The starting design is a nanobody set against an acyl carrier protein from an unclassified Streptomyces.

Target sequence: MNDPGGFDPSALEVDEVKVNVYSAIHTVCDVRVELTESIRFEEDLQTDESVKRKVLREVGERLNISFNDSQEKDVRTVGDMVEAAKALQGR

Starting nanobody: QVQLQESGGGLVQPGGSLRLSCAASGSILNVLFFGWYRQAPGKQREPVAISEGADDISYAEPVKGRFTISRDNAQNKVYLQMNSLKPEDTAVYYCWLLHLPDEPGSWGQGTQVTVSS

Predicted starting complex, target first:
Amino acid sequence: MNDPGGFDPSALEVDEVKVNVYSAIHTVCDVRVELTESIRFEEDLQTDESVKRKVLREVGERLNISFNDSQEKDVRTVGDMVEAAKALQGR
Amino acid sequence: QVQLQESGGGLVQPGGSLRLSCAASGSILNVLFFGWYRQAPGKQREPVAISEGADDISYAEPVKGRFTISRDNAQNKVYLQMNSLKPEDTAVYYCWLLHLPDEPGSWGQGTQVTVSS
Repeated sequence: MNDPGGFDPSALEVDEVKVNVYSAIHTVCDVRVELTESIRFEEDLQTDESVKRKVLREVGERLNISFNDSQEKDVRTVGDMVEAAKALQGR
Repeated sequence: QVQLQESGGGLVQPGGSLRLSCAASGSILNVLFFGWYRQAPGKQREPVAISEGADDISYAEPVKGRFTISRDNAQNKVYLQMNSLKPEDTAVYYCWLLHLPDEPGSWGQGTQVTVSS
């Protein structure tokens, strides 16, 4: 039971894809900035392709989807990753 | 587990303004999802303003244009600016933060807002 009255805000309009993408980034990377969809993996998080691939693998595991090589190349920002993941879920 | 404390509530006349603060005991850089909720006497707690990131903020219809949610990462605080207050805004207001990754959300203890002549 959630403390104040049993209400669970996580059961409402939570963007599951966005939460899991952001969680994957926080799991794999040492995030020192507030993440937004405009954040760039290489320039803003200073990741290389190996780290970005680990994030994509983590997202895939969380959402039960698989990114192909073309999708991995096309993802530059956090927002790109969210949109790619949504497309694979049929969104 | 991060602890949250709301402040800034009180008694105000209709048309007045209040700014609610929610102080976190630790860093909020890993907070994606946060919001303000309210519970009036005899009613269920309801969402008021929800942020899923700086570019994804939604407001309940009755408060659109009057309330603004924001955050200060340096001070580890989130805010609710409430303008043009009405008697129907009377409630206990709670903040809620979802810390990533994989942390359950945390609730504050609530702060009373009373809008009355």

Every structure and binding outcome here is computed, not measured. Residues are numbered sequentially along each chain, not by an antibody scheme.

In CDR1, L32 lies against target K18, V19 and Y22, F33 against target V14, and L29 against target E34, which also bonds with framework R71 and N73. The acidic CDR2 engages target K18 but sits near the like charges of target D15 and E37. In CDR3, L100 and P101 cover target S23 and H26, while D102 pairs with target R62. The binder's Y37, W96 and W107 gather around the target loop carrying F7 and P9.

What does E52P/G53M/L100G/P101H do to this design? It is predicted to weaken binding, and no reliable pose emerges. L100 and P101 had rested on the target helix around S23 and H26, and E52 had a backbone hydrogen bond to target K18. Disturbing either site could be costly, but the four mutations cannot be separated.

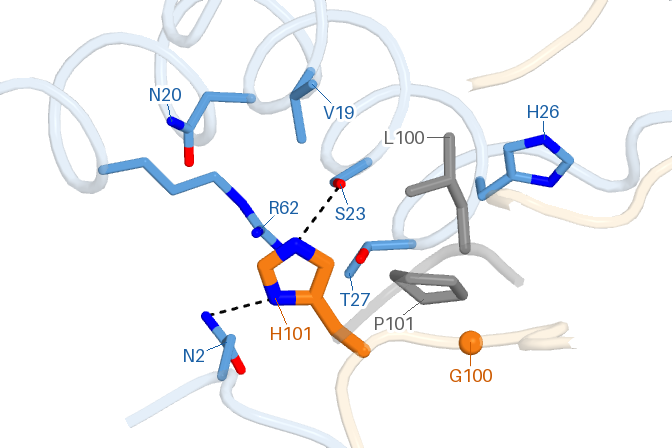
P101H and L100G, with old side chains in gray and new in orange, are shown with target S23, H26 and R62 in blue. In every panel, a dashed line is a polar contact in that particular model; the text goes by what most predictions agree on, which may be fewer bonds.

How does A54G/G105D compare with the start? The pair is computed to be favorable and becomes the working design. A54 had no lasting contact, whereas G54 makes a backbone hydrogen bond to target E34; position 105 has no stable contact in either form. The binder shifts, bringing F33 onto target Y22 and E52 into a salt bridge with target K18, while L29 and N73 loosen their hold on target E34. Glycine's flexibility may let CDR2 settle closer, though neither mutation is tested alone.

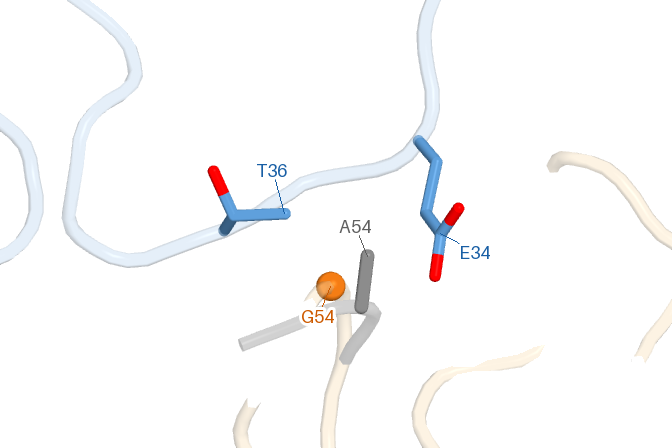
A54G appears beside target E34 and T36, with the old binder laid onto the new pose.

What follows from I50G/G54D? Binding is predicted to weaken greatly, with no dependable placement of the binder. I50G removes a side chain that lay against target L12, and G54D puts a carboxylate next to the acidic target E34. Lost packing and repulsion are both plausible causes.

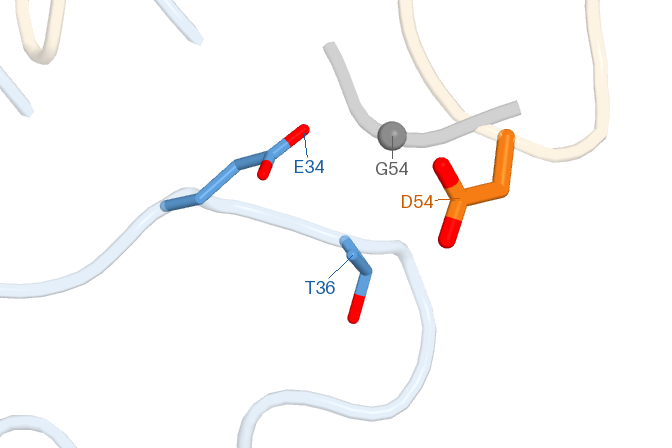
G54D is shown with target E34 and T36.

Does S58N alone change anything? It is computed to be about neutral and is not kept. S58 only grazed target L12, and N58 finds no steady partner. Elsewhere, N30 gains contact with target H26 as L100 leaves target S23.

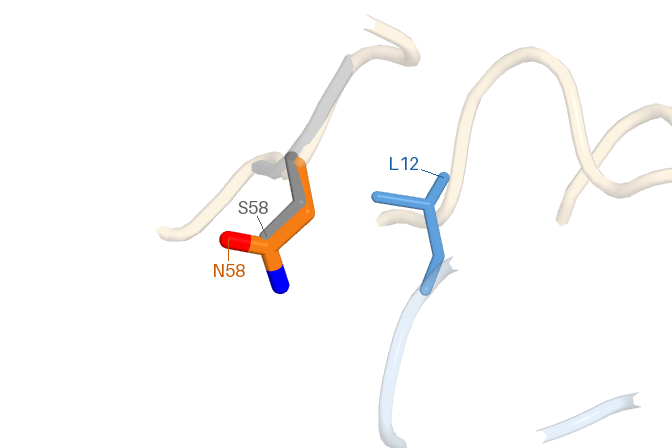
S58N appears near target L12, with the old binder overlaid on the new pose.

How does F33M/G54Y fare? This trial is computed to be strongly unfavorable and leaves the pose uncertain. The ring of F33 had spanned target V14, K18, V19 and Y22, which flexible methionine may cover less well. Tyrosine may also crowd the spot where G54 bonded to target E34.

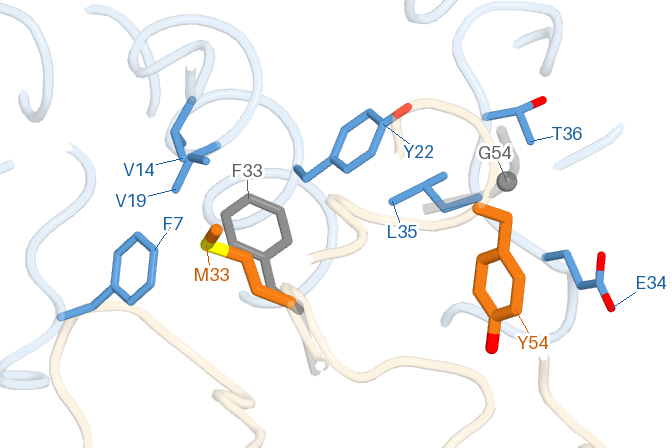
F33M and G54Y are drawn with target V14, V19, Y22 and E34.

What about L29A/G53Q/D56N/L100I? Together they are predicted to weaken binding sharply, and no trustworthy complex results. D56N removes the charge that paired with target K18, and L100I reshapes a side chain lying on target S23 and H26. L29 and G53 had only glancing contacts near target E34, but that does not clear their mutations of blame.

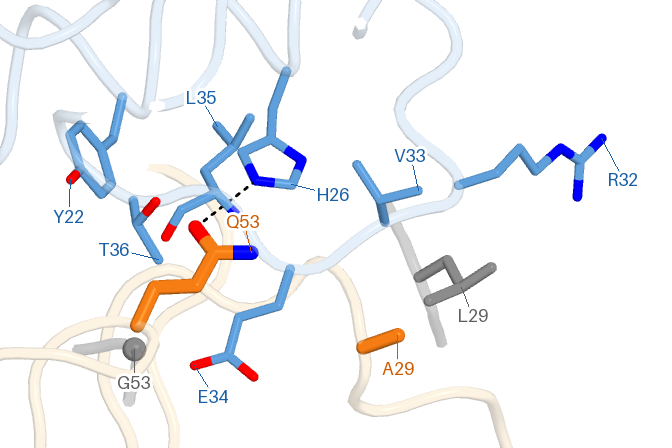
G53Q and L29A are shown along target R32 through T36.

What does G53I do by itself? It is computed to be highly unfavorable, with no well-defined pose. G53 only brushed target E34, L35 and T36, so its value probably lies in its small size or backbone freedom, both of which a branched isoleucine takes away.

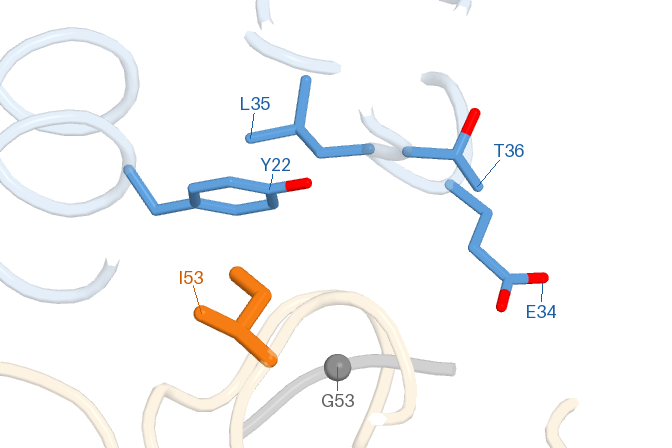
G53I appears with target Y22, E34, L35 and T36.

Where does N30K/F33L/G53L/S58L lead? Predicted binding is far weaker, and the binder cannot be placed reliably. N30 and S58 had merely skimmed target H26 and L12, respectively. Losing the broad contact of F33 and adding bulk at 53 are likelier causes, the latter echoing G53I.

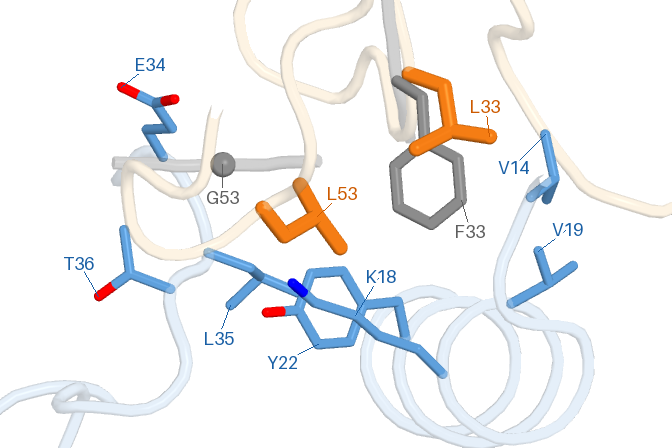
F33L and G53L, laid onto the earlier design's pose, are shown with target V14, Y22 and L35.

What is the effect of L32F/G54N? The pair is computed to be very unfavorable and yields no convincing pose. L32 had fitted against target Y22 and H26, where a rigid ring may be too large, and asparagine may disturb the backbone bond from G54 to target E34.

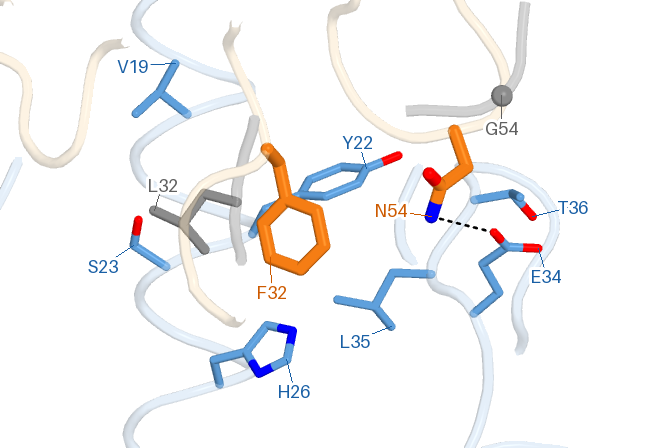
L32F and G54N are drawn with target Y22, H26 and E34.

How does the working design respond to L98G? The mutation is predicted to weaken binding severely, leaving no settled pose. L98 made only faint contact with target V14 and V19, so the contacts do not explain the result. Perhaps glycine leaves CDR3 too flexible.

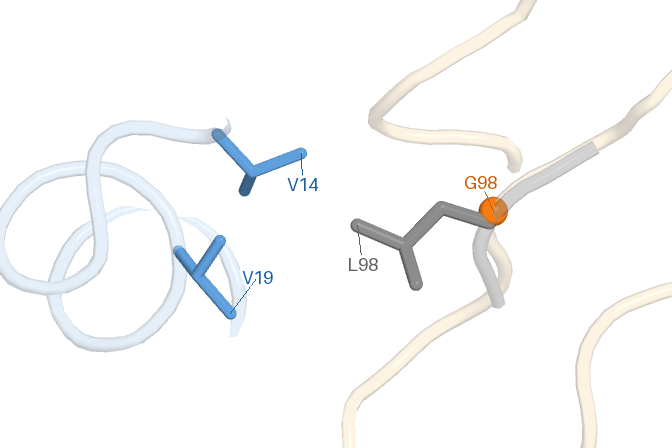
L98G, overlaid on the earlier design's pose, appears with target V14 and V19.

What comes of V31A/E52A/G53I/S58K? The set is computed to be unfavorable. In a shifted pose, I53 meets target Y22 and H26 and K58 lies along target L12, E13 and V14, while binder position 31 still has no steady contact. However, the bonds from E52 to target D15 and K18 disappear, as do the bond from G54 to target E34 and the packing of F33 against target K18 and Y22. The new contacts apparently fail to repay these losses.

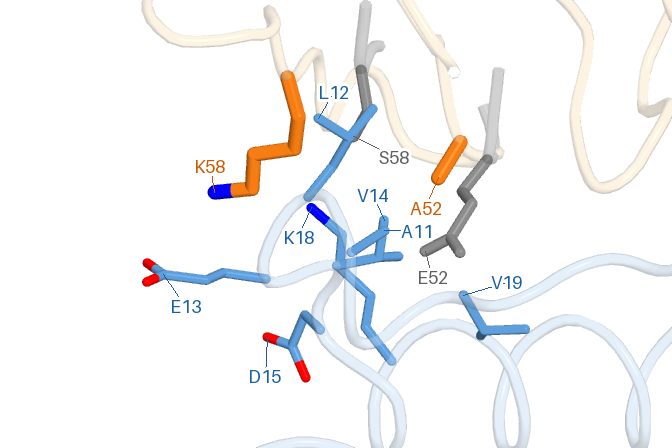
E52A and S58K are shown with target L12, E13, V14, D15 and K18.

And E52L alone? It is predicted to strengthen binding and joins the working design. Glutamate had a salt bridge to target K18 and a hydrogen bond to the backbone of target D15, but sat near that aspartate's negative charge. Leucine instead nestles against target V19 and Y22. The pose moves, and L29 and N30 form hydrogen bonds to the backbones of target E34 and V31. Covering a hydrophobic patch without repulsion seems worth more than the lost polar bonds.

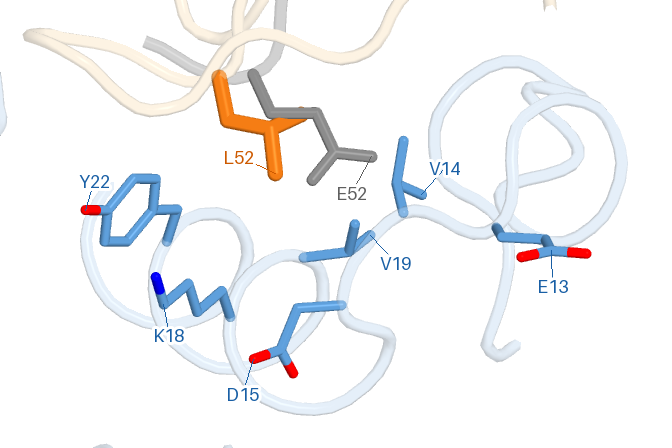
E52L is drawn among target D15, K18, V19 and Y22.

What happens with H99F? This mutation is computed to be favorable and is carried forward. Either ring only just reaches target H26, and some contacts vanish elsewhere, including that of P101 with the same histidine. The contacts offer no explanation for the gain.

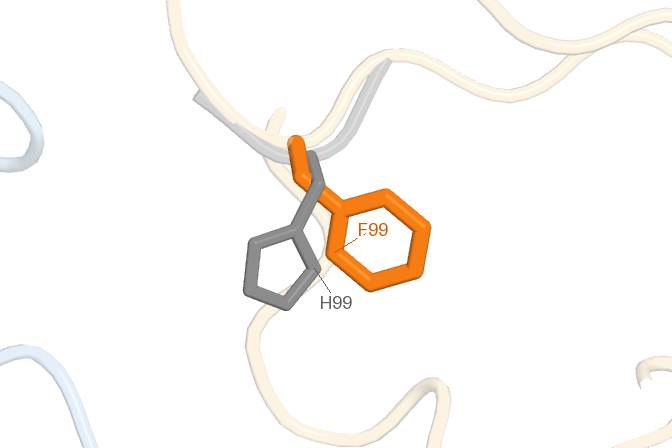
H99F is shown with no target residue close enough to draw.

How does S58N/L100A compare? Predicted binding is essentially unchanged, so the working design stays. N58 keeps the contact serine now has with target L12 and adds target V14, while A100 gives up leucine's contact with target H26 and F33 leaves target Y22. Gains and losses may cancel.

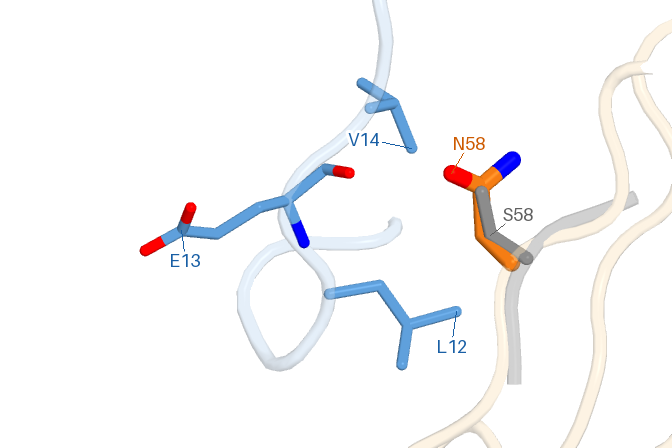
S58N appears beside target L12, E13 and V14.

What does L98R bring? It is predicted to weaken binding. In the current pose L98 rests on target P4 and G5, whereas arginine only skims target D3, G6 and F7. Nonpolar packing appears to be lost with no salt bridge in return.

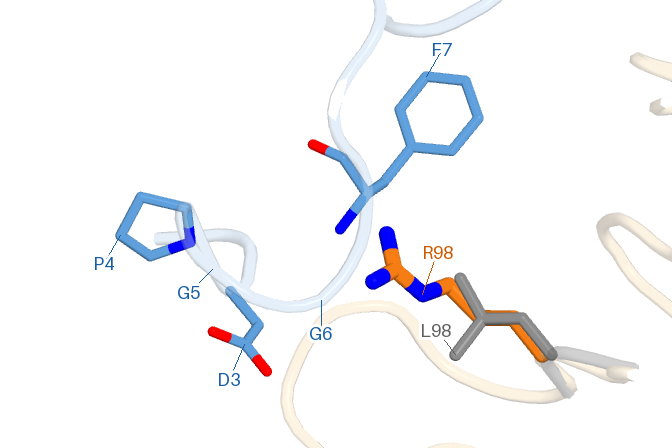
L98R is shown with target D3 through F7.

What is the result of G54L? It is computed to be strongly unfavorable. G54 by now only grazes target E34, L35 and T36, while leucine presses against target E34 and T36 and makes a backbone hydrogen bond with target L35. F33 loses target Y22, but the contacts hardly account for so large a drop. Strain in a turn suited to glycine is one possibility.

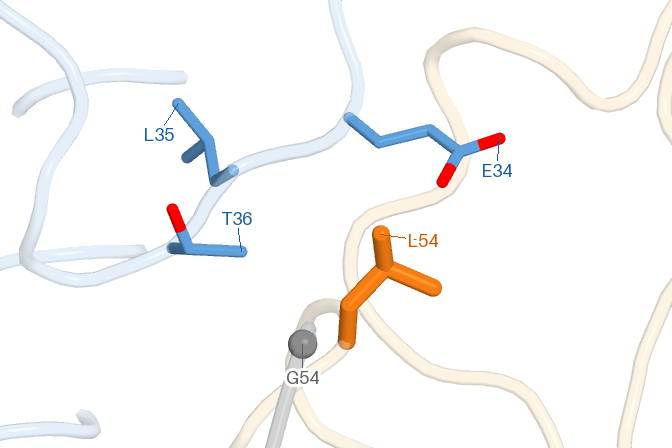
G54L is drawn with target E34, L35 and T36.

How do F34L/S58N/L98R/L100A act together? They are predicted to strengthen binding, and all four enter the working design. N58 again adds target V14 to its contact with target L12, but binder position 34 has no steady contact before or after, R98 loses the packing of L98, and A100 scarcely reaches target H26. L29 and N30 gain contacts with target V31, R32 and E34, while F33 leaves target V19 and Y22 and D56 loses its salt bridge to target K18. Since S58N/L100A was neutral and L98R unfavorable, F34L may reshape how the loops sit, but it is never isolated, so the credit belongs to the combination.

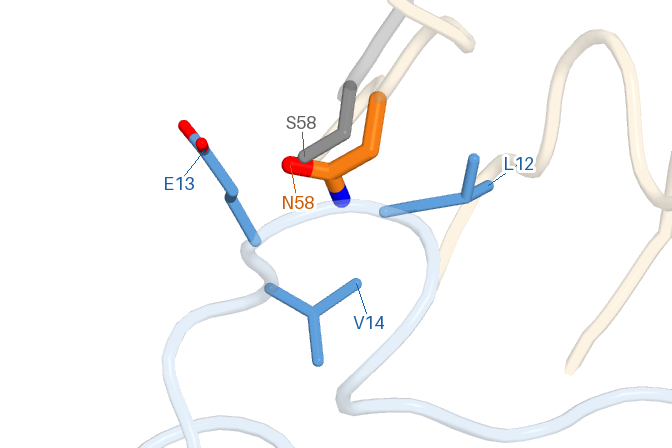
S58N is shown next to target L12, E13 and V14.

What does L52E/G53A/G54A/F99H do? It is computed to be highly unfavorable, with no credible pose. L52 had covered target K18, V19 and Y22, G53 had brushed target Y22 and L35, and the backbones of G54 and F99 had bonded to target L35 and H26. Reversing two individually favorable mutations while stiffening the glycine pair probably explains the loss.

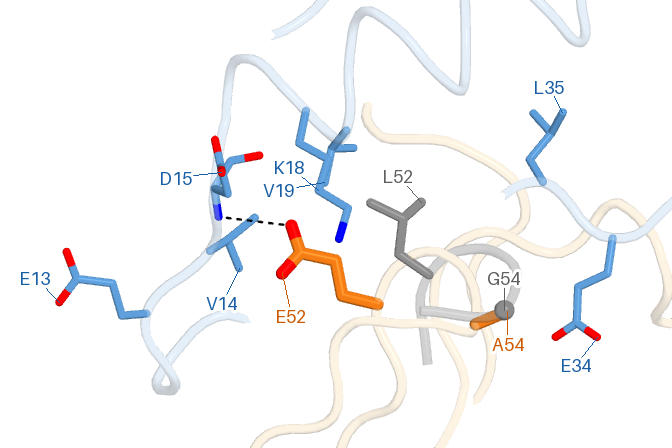
L52E and G54A appear with target D15, K18, V19, E34 and L35.

The best design overall carries F34L/E52L/A54G/S58N/L98R/H99F/L100A/G105D. Its interface is modelled with confidence, and it is predicted to bind far more strongly than the start.

Final nanobody: QVQLQESGGGLVQPGGSLRLSCAASGSILNVLFLGWYRQAPGKQREPVAISLGGDDINYAEPVKGRFTISRDNAQNKVYLQMNSLKPEDTAVYYCWLRFAPDEPDSWGQGTQVTVSS

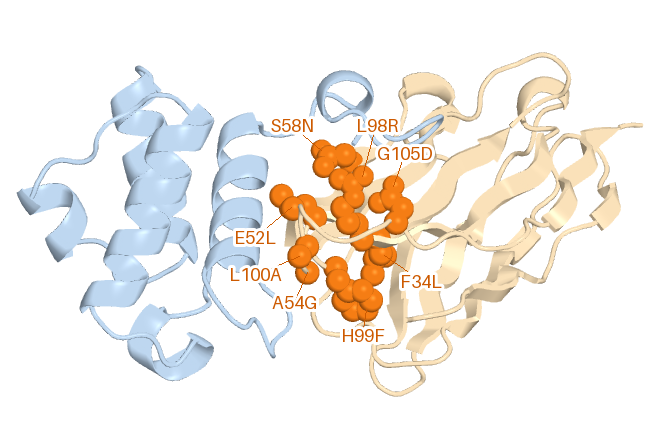
The whole final complex shows the target in pale blue and the binder in pale orange, with side chains that differ from the start as orange spheres.

Against this target, the predictions favor nonpolar cover for the helix bearing K18, V19, Y22, S23 and H26, supplied by the binder's L52, L32 and P101. The clearest case is position 52, where leucine is preferred to glutamate. A second patch, target F7, L12 and V14, is covered by the binder's F33, W96, I50 and N58, with Y37 bonding to the nearby target backbone.

The target loop from V31 to E37 takes more polar partners: the binder's N30 and G54 bond to its backbone, while framework R71 and N73 hold target E34. Binder D55 pairs with target K18. Phenylalanine is favored over histidine at binder position 99, although the contacts do not show why.

The predictions argue for keeping glycine at binder positions 53 and 54, since every trial that replaces either fares worse, even when it adds contacts. They also disfavor glycine at 98, and support arginine there only alongside F34L, S58N and L100A.